# Minibinder replacements against a DUF3037 family protein

The target was a DUF3037 family protein from Actinomycetes.

Target sequence: MSTLAYQYVVLRAVPRIEREEFVNIAVVLHCKESNYLALRSGPWRERVLALDPAADTGAIARSLEGVAQVCAPPDGHFASEMTTSERFGWLAAPRSVVVQPGPAHGGTTADPVAQLTALCSEYVDVPRDS

Starting binder: SKKALKKLIKLLKKVIKKIIKFLKQLASGKASKEEQEKSLNEVADAINEIEEALMKGKFDPKASQKILQSVVKIFHFLVKLFKEANQ

The predicted pose of the binder on its target:
């Protein structure tokens, strides 16, 4: 009854194209029924720089800011007239080579906000010793 | 706007120029793996500039998405060529 279908992509920073290495930096989750589309990022800067000390973390940060604006566009933004489904489609499609979306996944949840937090913790956050 | 369109055209020309440079390096057989890597990453940087310009320029979202999907598809093909040349 309170179970909502959702879809998500994990966003990846790709600092060295030729090495096929990436760092998960954020999750974007869409739930059509609740009209929910949001981005959650975690600590990525140090991991990206460990992989490539010359990485342009400014470009990565600007790309994430652009994603956040597509999730919640201000008035006059190119995405402001798009539905959340259309905006998720934009974010999940190939559009950048520096910050790339991974495959789309789906599931059901009672709480899309909590689900996004949980997914970001699982994919993006650095595991603590336990 | 005409200013945003002129900038987009300039950036598209830049991507094409960087792609041609990379392909010439592969075809010559004389460029090192490191030189090829540098040129490939320059293409990636140019594509990132196009994405930023499209998002700021208030272009039609569907047209912008088609442009970006096209250049990203080309880029992934270039990566495939790079890997084949250096296998």
């Amino acid at each position: 009854m309170s179970t909502l279908a959702y879809q998500y992509v994990v966003l990846r920073a790709v600092p060295r194209i030729e090495r096929e290495e990436f760092v998960n930096i954020a999750v974007v989750l869409h739930c059509k029924e609740s009209n929910y589309l949001a981005l959650r990022s975690g600590p990525w800067r140090e991991r990206v720089l460990a992989l490539d000390p010359a990485a342009d973390t400014g470009a990565i940060a600007r790309s994430l800011e652009g994603v956040a604006q597509v999730c919640a566009p201000p008035d006059g933004h190119f995405a402001s007239e798009m539905t959340t489904s259309e905006r998720f489609g934009w974010l999940a499609a190939p559009r950048s080579v520096v910050v790339q979306p991974g495959p789309a996944h789906g599931g059901t949840t009672a709480d899309p906000v909590a689900q996004l937090t949980a997914l970001c913790s699982e994919y993006v956050d650095v595991p603590r010793d336990s | 706007s005409k200013k945003a369109l002129k900038k987009l055209i300039k950036l598209l020309k830049k991507v094409i120029k960087k792609i041609i440079k990379f392909l010439k390096q592969l075809a010559s057989g004389k460029a090192s793996k490191e030189e090829q890597e540098k040129s490939l990453n320059e293409v990636a940087d140019a594509i990132n500039e196009i994405e930023e310009a499209l998002m700021k320029g208030k272009f039609d979202p569907k047209a912008s998405q088609k442009i970006l999907q096209s250049v990203v598809k080309i880029f992934h093909f270039l990566v495939k060529l790079f890997k084949e040349a250096n296998q």

All structures and binding outcomes here were computed predictions, not measurements.

## Helix 2 and the target's Arg62 and Glu18

The takeaway for aspartate in place of the binder's Glu52, plus phenylalanine in place of Met55: predicted binding deteriorated sharply. Glu52 had formed a salt bridge with target Arg62, and Met55 had rested against target Gly66 and Phe78. Shorter reach or a rigid ring could have been responsible, but this mutant could not be placed reliably on the target.

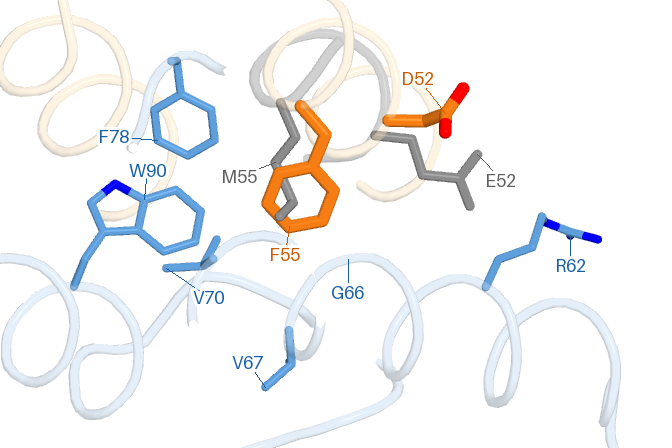
Asp52 and Phe55 near target Arg62, Gly66 and Phe78, with old side chains gray, new ones orange and target residues blue. Here and below, any dashes link polar atoms that lie close in one sampled model; a bond that most other predictions lack is treated as absent in the text.

Next came arginine in place of Glu37, and the computed verdict was an improved binder. Glu37 had sat against target Glu18, acid beside acid. Arginine turned that likely repulsion into a salt bridge, apparently outweighing its own proximity to target Arg16. This became the working design.

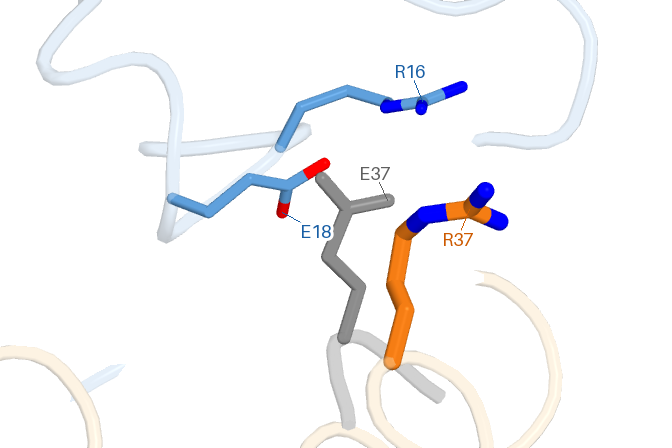
Arginine in place of Glu37, with target Arg16 and Glu18.

## Helices 2 and 3 along the target's loops

With arginine in place of Ala44 and threonine in place of Val72, the modelled hold tightened greatly. Ala44 had only grazed target Ile17 and Val97, whereas arginine hydrogen-bonded to the backbone of target Pro15 and lay against Val97 and Val98. Thr72 gave up valine's contacts with target Pro94 and Val97 but hydrogen-bonded to the Ser96 backbone. Satisfying exposed loop backbone plausibly helped, and both replacements were carried forward.

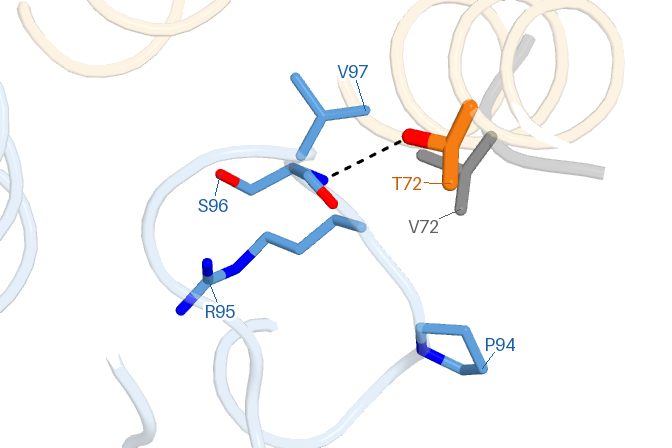
Threonine in place of Val72, with target Pro94, Arg95, Ser96 and Val97.

For aspartate in place of Phe82 with glutamine in place of Lys83, the prediction was strongly unfavorable. Both original residues had touched target Glu18, and Lys83 had a salt bridge with target Glu20. Asp82 made no lasting contact, and Gln83 only brushed Glu20. Losing a positive charge and adding a negative one probably suited this acidic loop poorly.

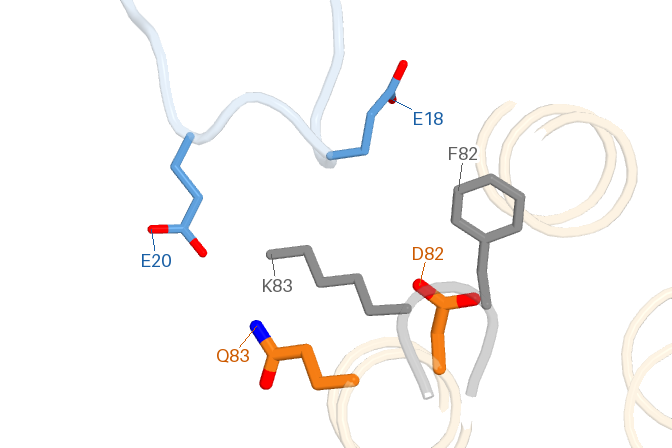
Asp82 and Gln83, with target Glu18 and Glu20.

Histidine in place of Gly57, together with serine in place of Pro61, made predicted binding much worse. The backbone hydrogen bond between Gly57 and target Phe78 disappeared. Ser61 still touched target Phe78 and Met82 but lacked proline's backbone hydrogen bond to Trp90. Glycine and proline have unusual backbone preferences, so the turn into helix 3 may have been disturbed.

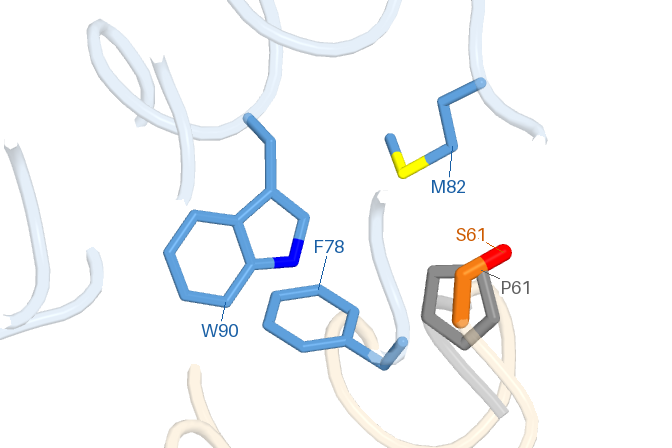
Serine in place of Pro61, with target Phe78, Met82 and Trp90.

The mutant with phenylalanine in place of Leu54 and valine in place of Phe75 was predicted to be a better binder. Position 54 only skimmed target Phe78 either way. Val75 traded the ring's contacts with target Ile17 and Val97 for one with Ser96, while binder Asn41 gained hydrogen bonds to target Glu18 and the Ile17 backbone. Less bulk may have let that loop settle closer, although neither replacement was tested alone. This became the working design.

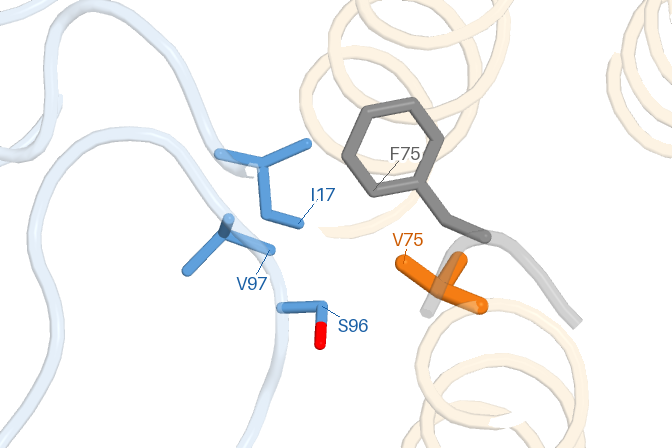
Valine in place of Phe75, with target Ile17, Ser96 and Val97.

Given glycine in place of Lys30 and glutamine in place of Asn48, the computed hold loosened. Position 30 had no steady target contact before or after. Gln48 kept asparagine's contact and backbone hydrogen bond with target Val98 and added a hydrogen bond to target Ser63, so the contacts did not explain the decline.

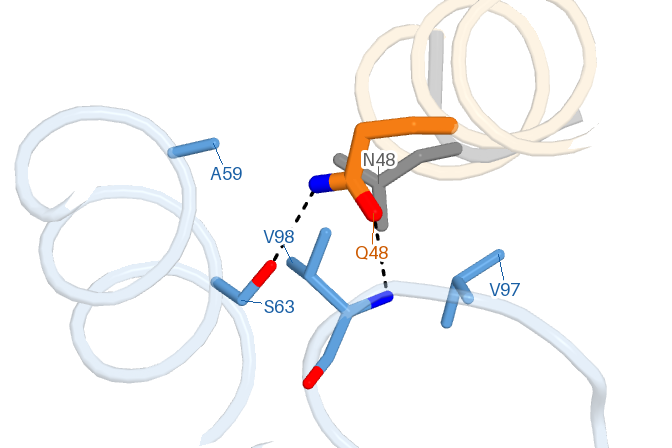
Glutamine in place of Asn48, with target Ala59, Ser63, Val97 and Val98.

Looking at histidine in place of Asn41, the predicted verdict was unfavorable. Histidine preserved the hydrogen bonds to target Glu18 and the Ile17 backbone, still touched Arg16, and also leaned on Ile17. Nothing obvious was lost, though the ring may have fitted less comfortably than the small amide.

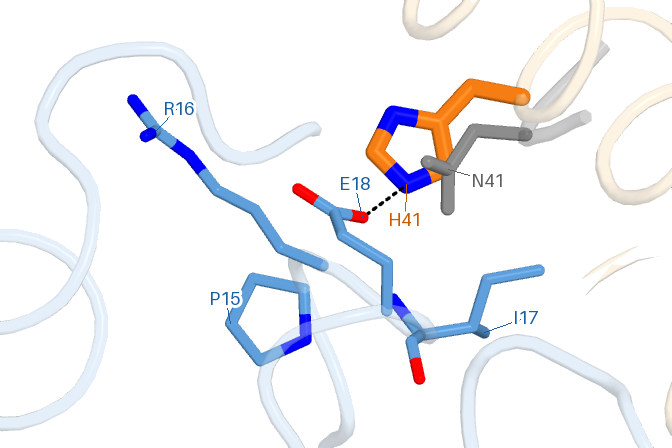
Histidine in place of Asn41, with target Pro15, Arg16, Ile17 and Glu18.

## The binder's turn and the start of helix 3

The takeaway for serine in place of Gly57 was weaker predicted binding. By this stage Gly57 only brushed target Phe78, as did serine. Since the histidine-containing mutant had also fared badly, the turn may have needed glycine's conformational freedom.

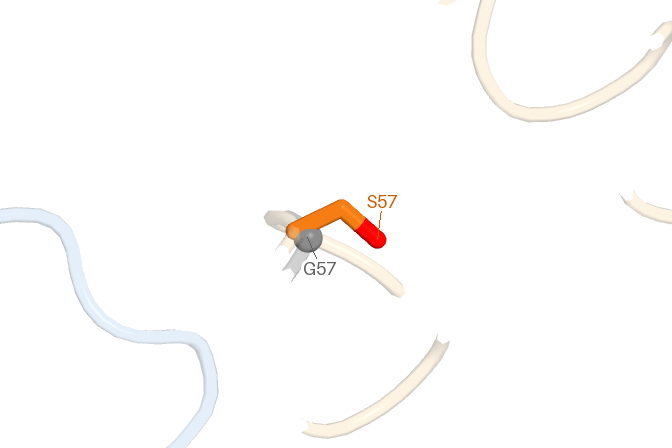
Serine in place of Gly57, with no target residue close enough to draw.

Alanine in place of Ser64, with valine in place of Ala85, gave an impaired binder in the prediction. Position 85 had no steady target contact either way. Lacking a hydroxyl, Ala64 lost serine's hydrogen bond to target Trp90, and binder Pro61 lost its backbone bond to the same residue. Those losses were a plausible, unproven cause.

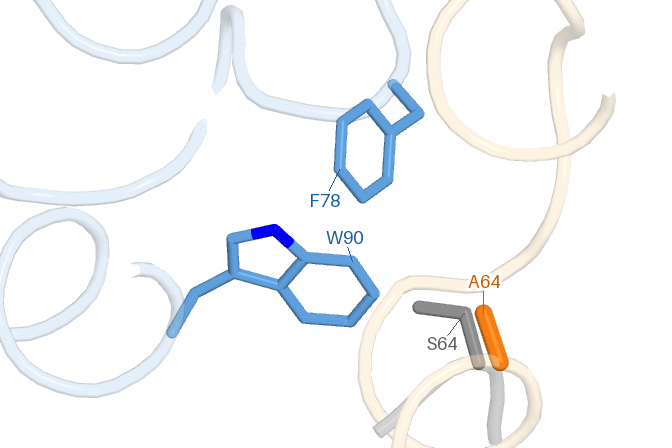
Alanine in place of Ser64, with target Phe78 and Trp90.

With leucine in place of Phe59 and isoleucine in place of Pro61, the modelled grip loosened severely. Leu59 lost a marginal contact with target Phe78. Ile61 retained Phe78 but lost target Met82 and the backbone bond to Trp90, which binder Ser64 and Leu68 also released. Both mutants lacking Pro61 fared far worse, suggesting that proline positioned this helix end, though each carried another replacement.

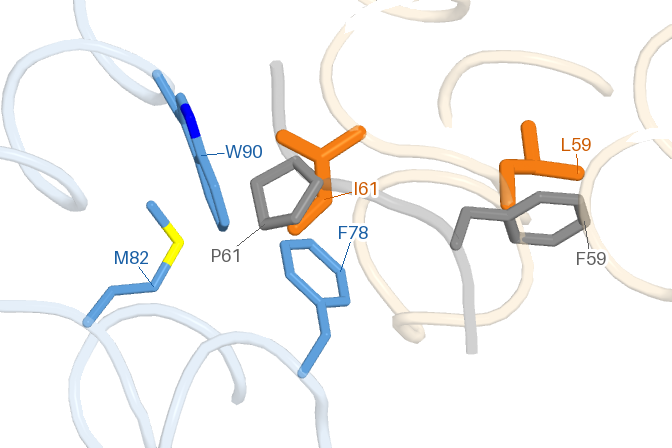
Leu59 and Ile61, with target Phe78, Met82 and Trp90.

## Contacts across the target's loops and Trp90

For leucine in place of Asn41 plus phenylalanine in place of Arg44, the computed verdict was heavily unfavorable. Leu41 still touched target Arg16, and Phe44 still lay against target Ile17, Ser96, Val97 and Val98. However, Asn41's hydrogen bonds to Ile17 and Glu18 vanished, as did Arg44's to the target backbone at Val14 and Pro15. Hydrophobic contact apparently could not substitute for them.

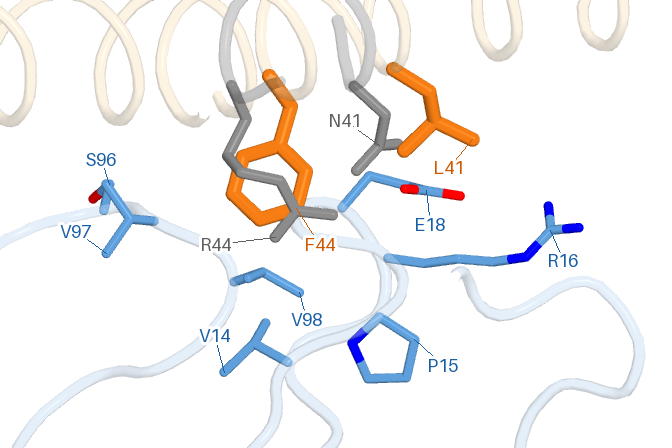
Leu41 and Phe44, with target Val14, Pro15, Arg16, Glu18, Ser96, Val97 and Val98.

Serine in place of Gly57, now with aspartate in place of Ser64, made predicted binding deteriorate steeply. Ser57 again only grazed target Phe78, while the hydrogen bonds from binder positions 61 and 64 to target Trp90 were lost. The drop exceeded that for Ser57 alone, implicating aspartate, which, like alanine, failed to engage Trp90.

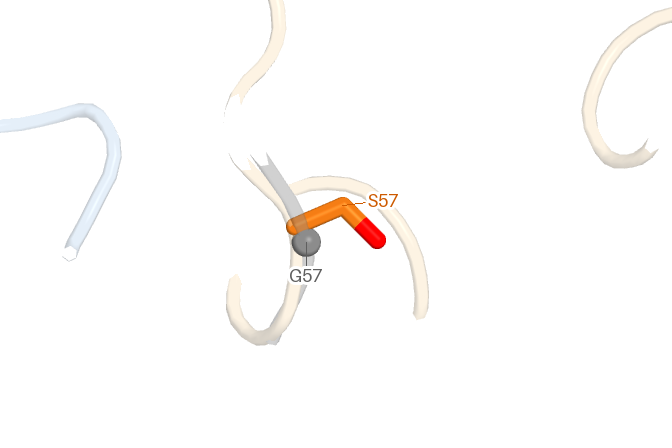
Serine in place of Gly57, with no target residue near enough to show.

Threonine in place of Val79 gave a roughly equivalent binder in the prediction. Valine had touched target Ile17, and the similarly shaped threonine touched Glu18 instead, suggesting some tolerance for polarity. The working design kept valine.

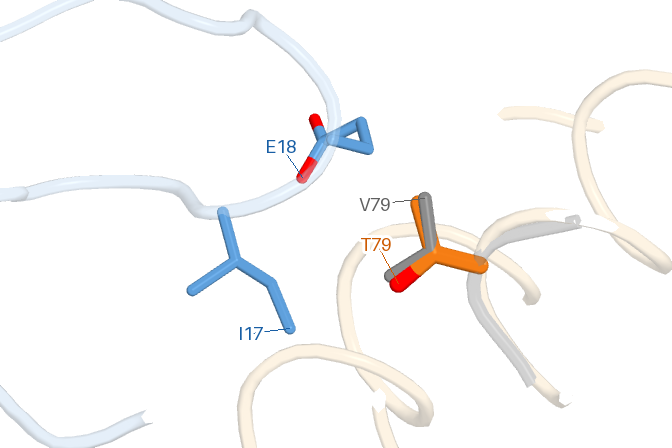
Threonine in place of Val79, with target Ile17 and Glu18.

With alanine in place of Arg44 and valine in place of Thr72, the computed hold slackened greatly. This double reversion kept nonpolar contacts with target Ile17, Pro94 and Val97 but removed the hydrogen bonds to the Val14, Pro15 and Ser96 backbone. It supported the pair's value without separating their contributions.

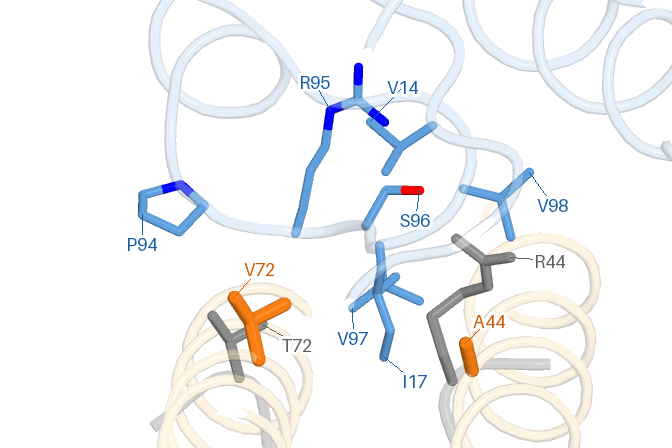
Ala44 and Val72, with target Val14, Ile17, Pro94, Arg95, Ser96, Val97 and Val98.

Looking at phenylalanine in place of Asp45 with asparagine in place of Val75, the prediction was unfavorable. Asp45 had hardly reached target Val98, whereas phenylalanine touched target Asp56, Ala59 and Val98. Position 75 shifted from target Ser96 to Val97, and binder Leu40 and Asn41 lost their contacts with target Ile17. The added surface perhaps failed to offset poorer seating on that loop.

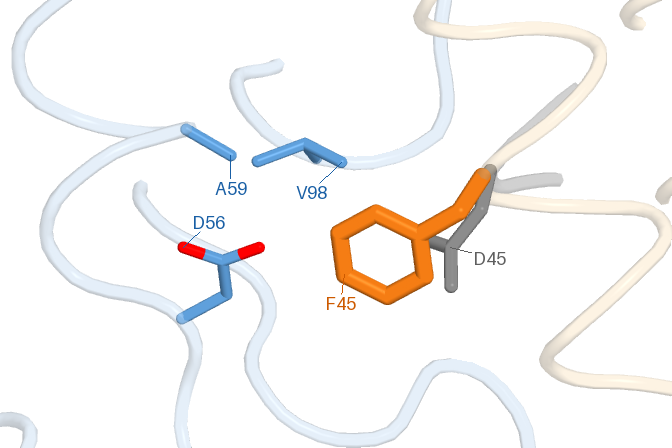
Phenylalanine in place of Asp45, with target Asp56, Ala59 and Val98.

## What this target wanted from a binder

The best design carried Arg37, Arg44, Phe54, Thr72 and Val75. It was predicted to bind far better than the start, with a confidently modelled interface.

Final binder: SKKALKKLIKLLKKVIKKIIKFLKQLASGKASKEEQRKSLNEVRDAINEIEEAFMKGKFDPKASQKILQSVTKIVHFLVKLFKEANQ

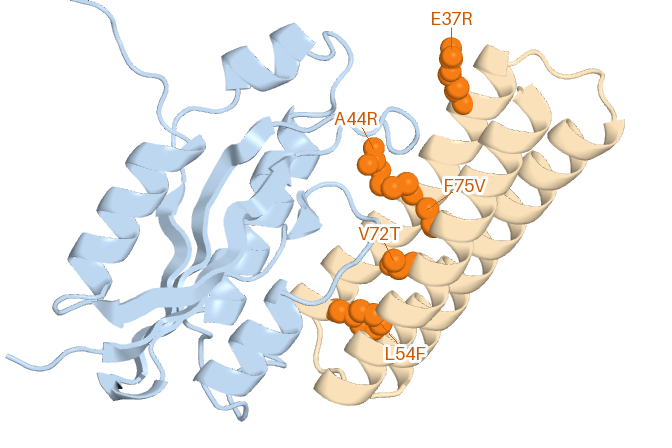
The final complex, with the target pale blue, the binder pale orange and side chains differing from the start as orange spheres.

The predictions favored complementary charges: binder Arg37 and Lys83 facing target Glu18 and Glu20, and binder Glu34, Glu51 and Glu52 facing target Arg16, Arg95 and Arg62, respectively. Of these, only position 37 was tested alone.

They also favored side chains that hydrogen-bonded to the target's loop backbone: a compact amide at binder position 41, a long arginine at 44 and a small hydroxyl at 72, with a modest valine nearby at 75. Around target Phe78, Met82 and Trp90, they favored keeping binder Gly57, Pro61 and Ser64, alongside the nonpolar Met55 and Leu68.

The changes to avoid, on these predictions, were putting acids near target Glu18 and Glu20, altering the binder's turn, and trading backbone hydrogen bonds for hydrophobic contact. Extra contacts alone did not guarantee better predicted binding.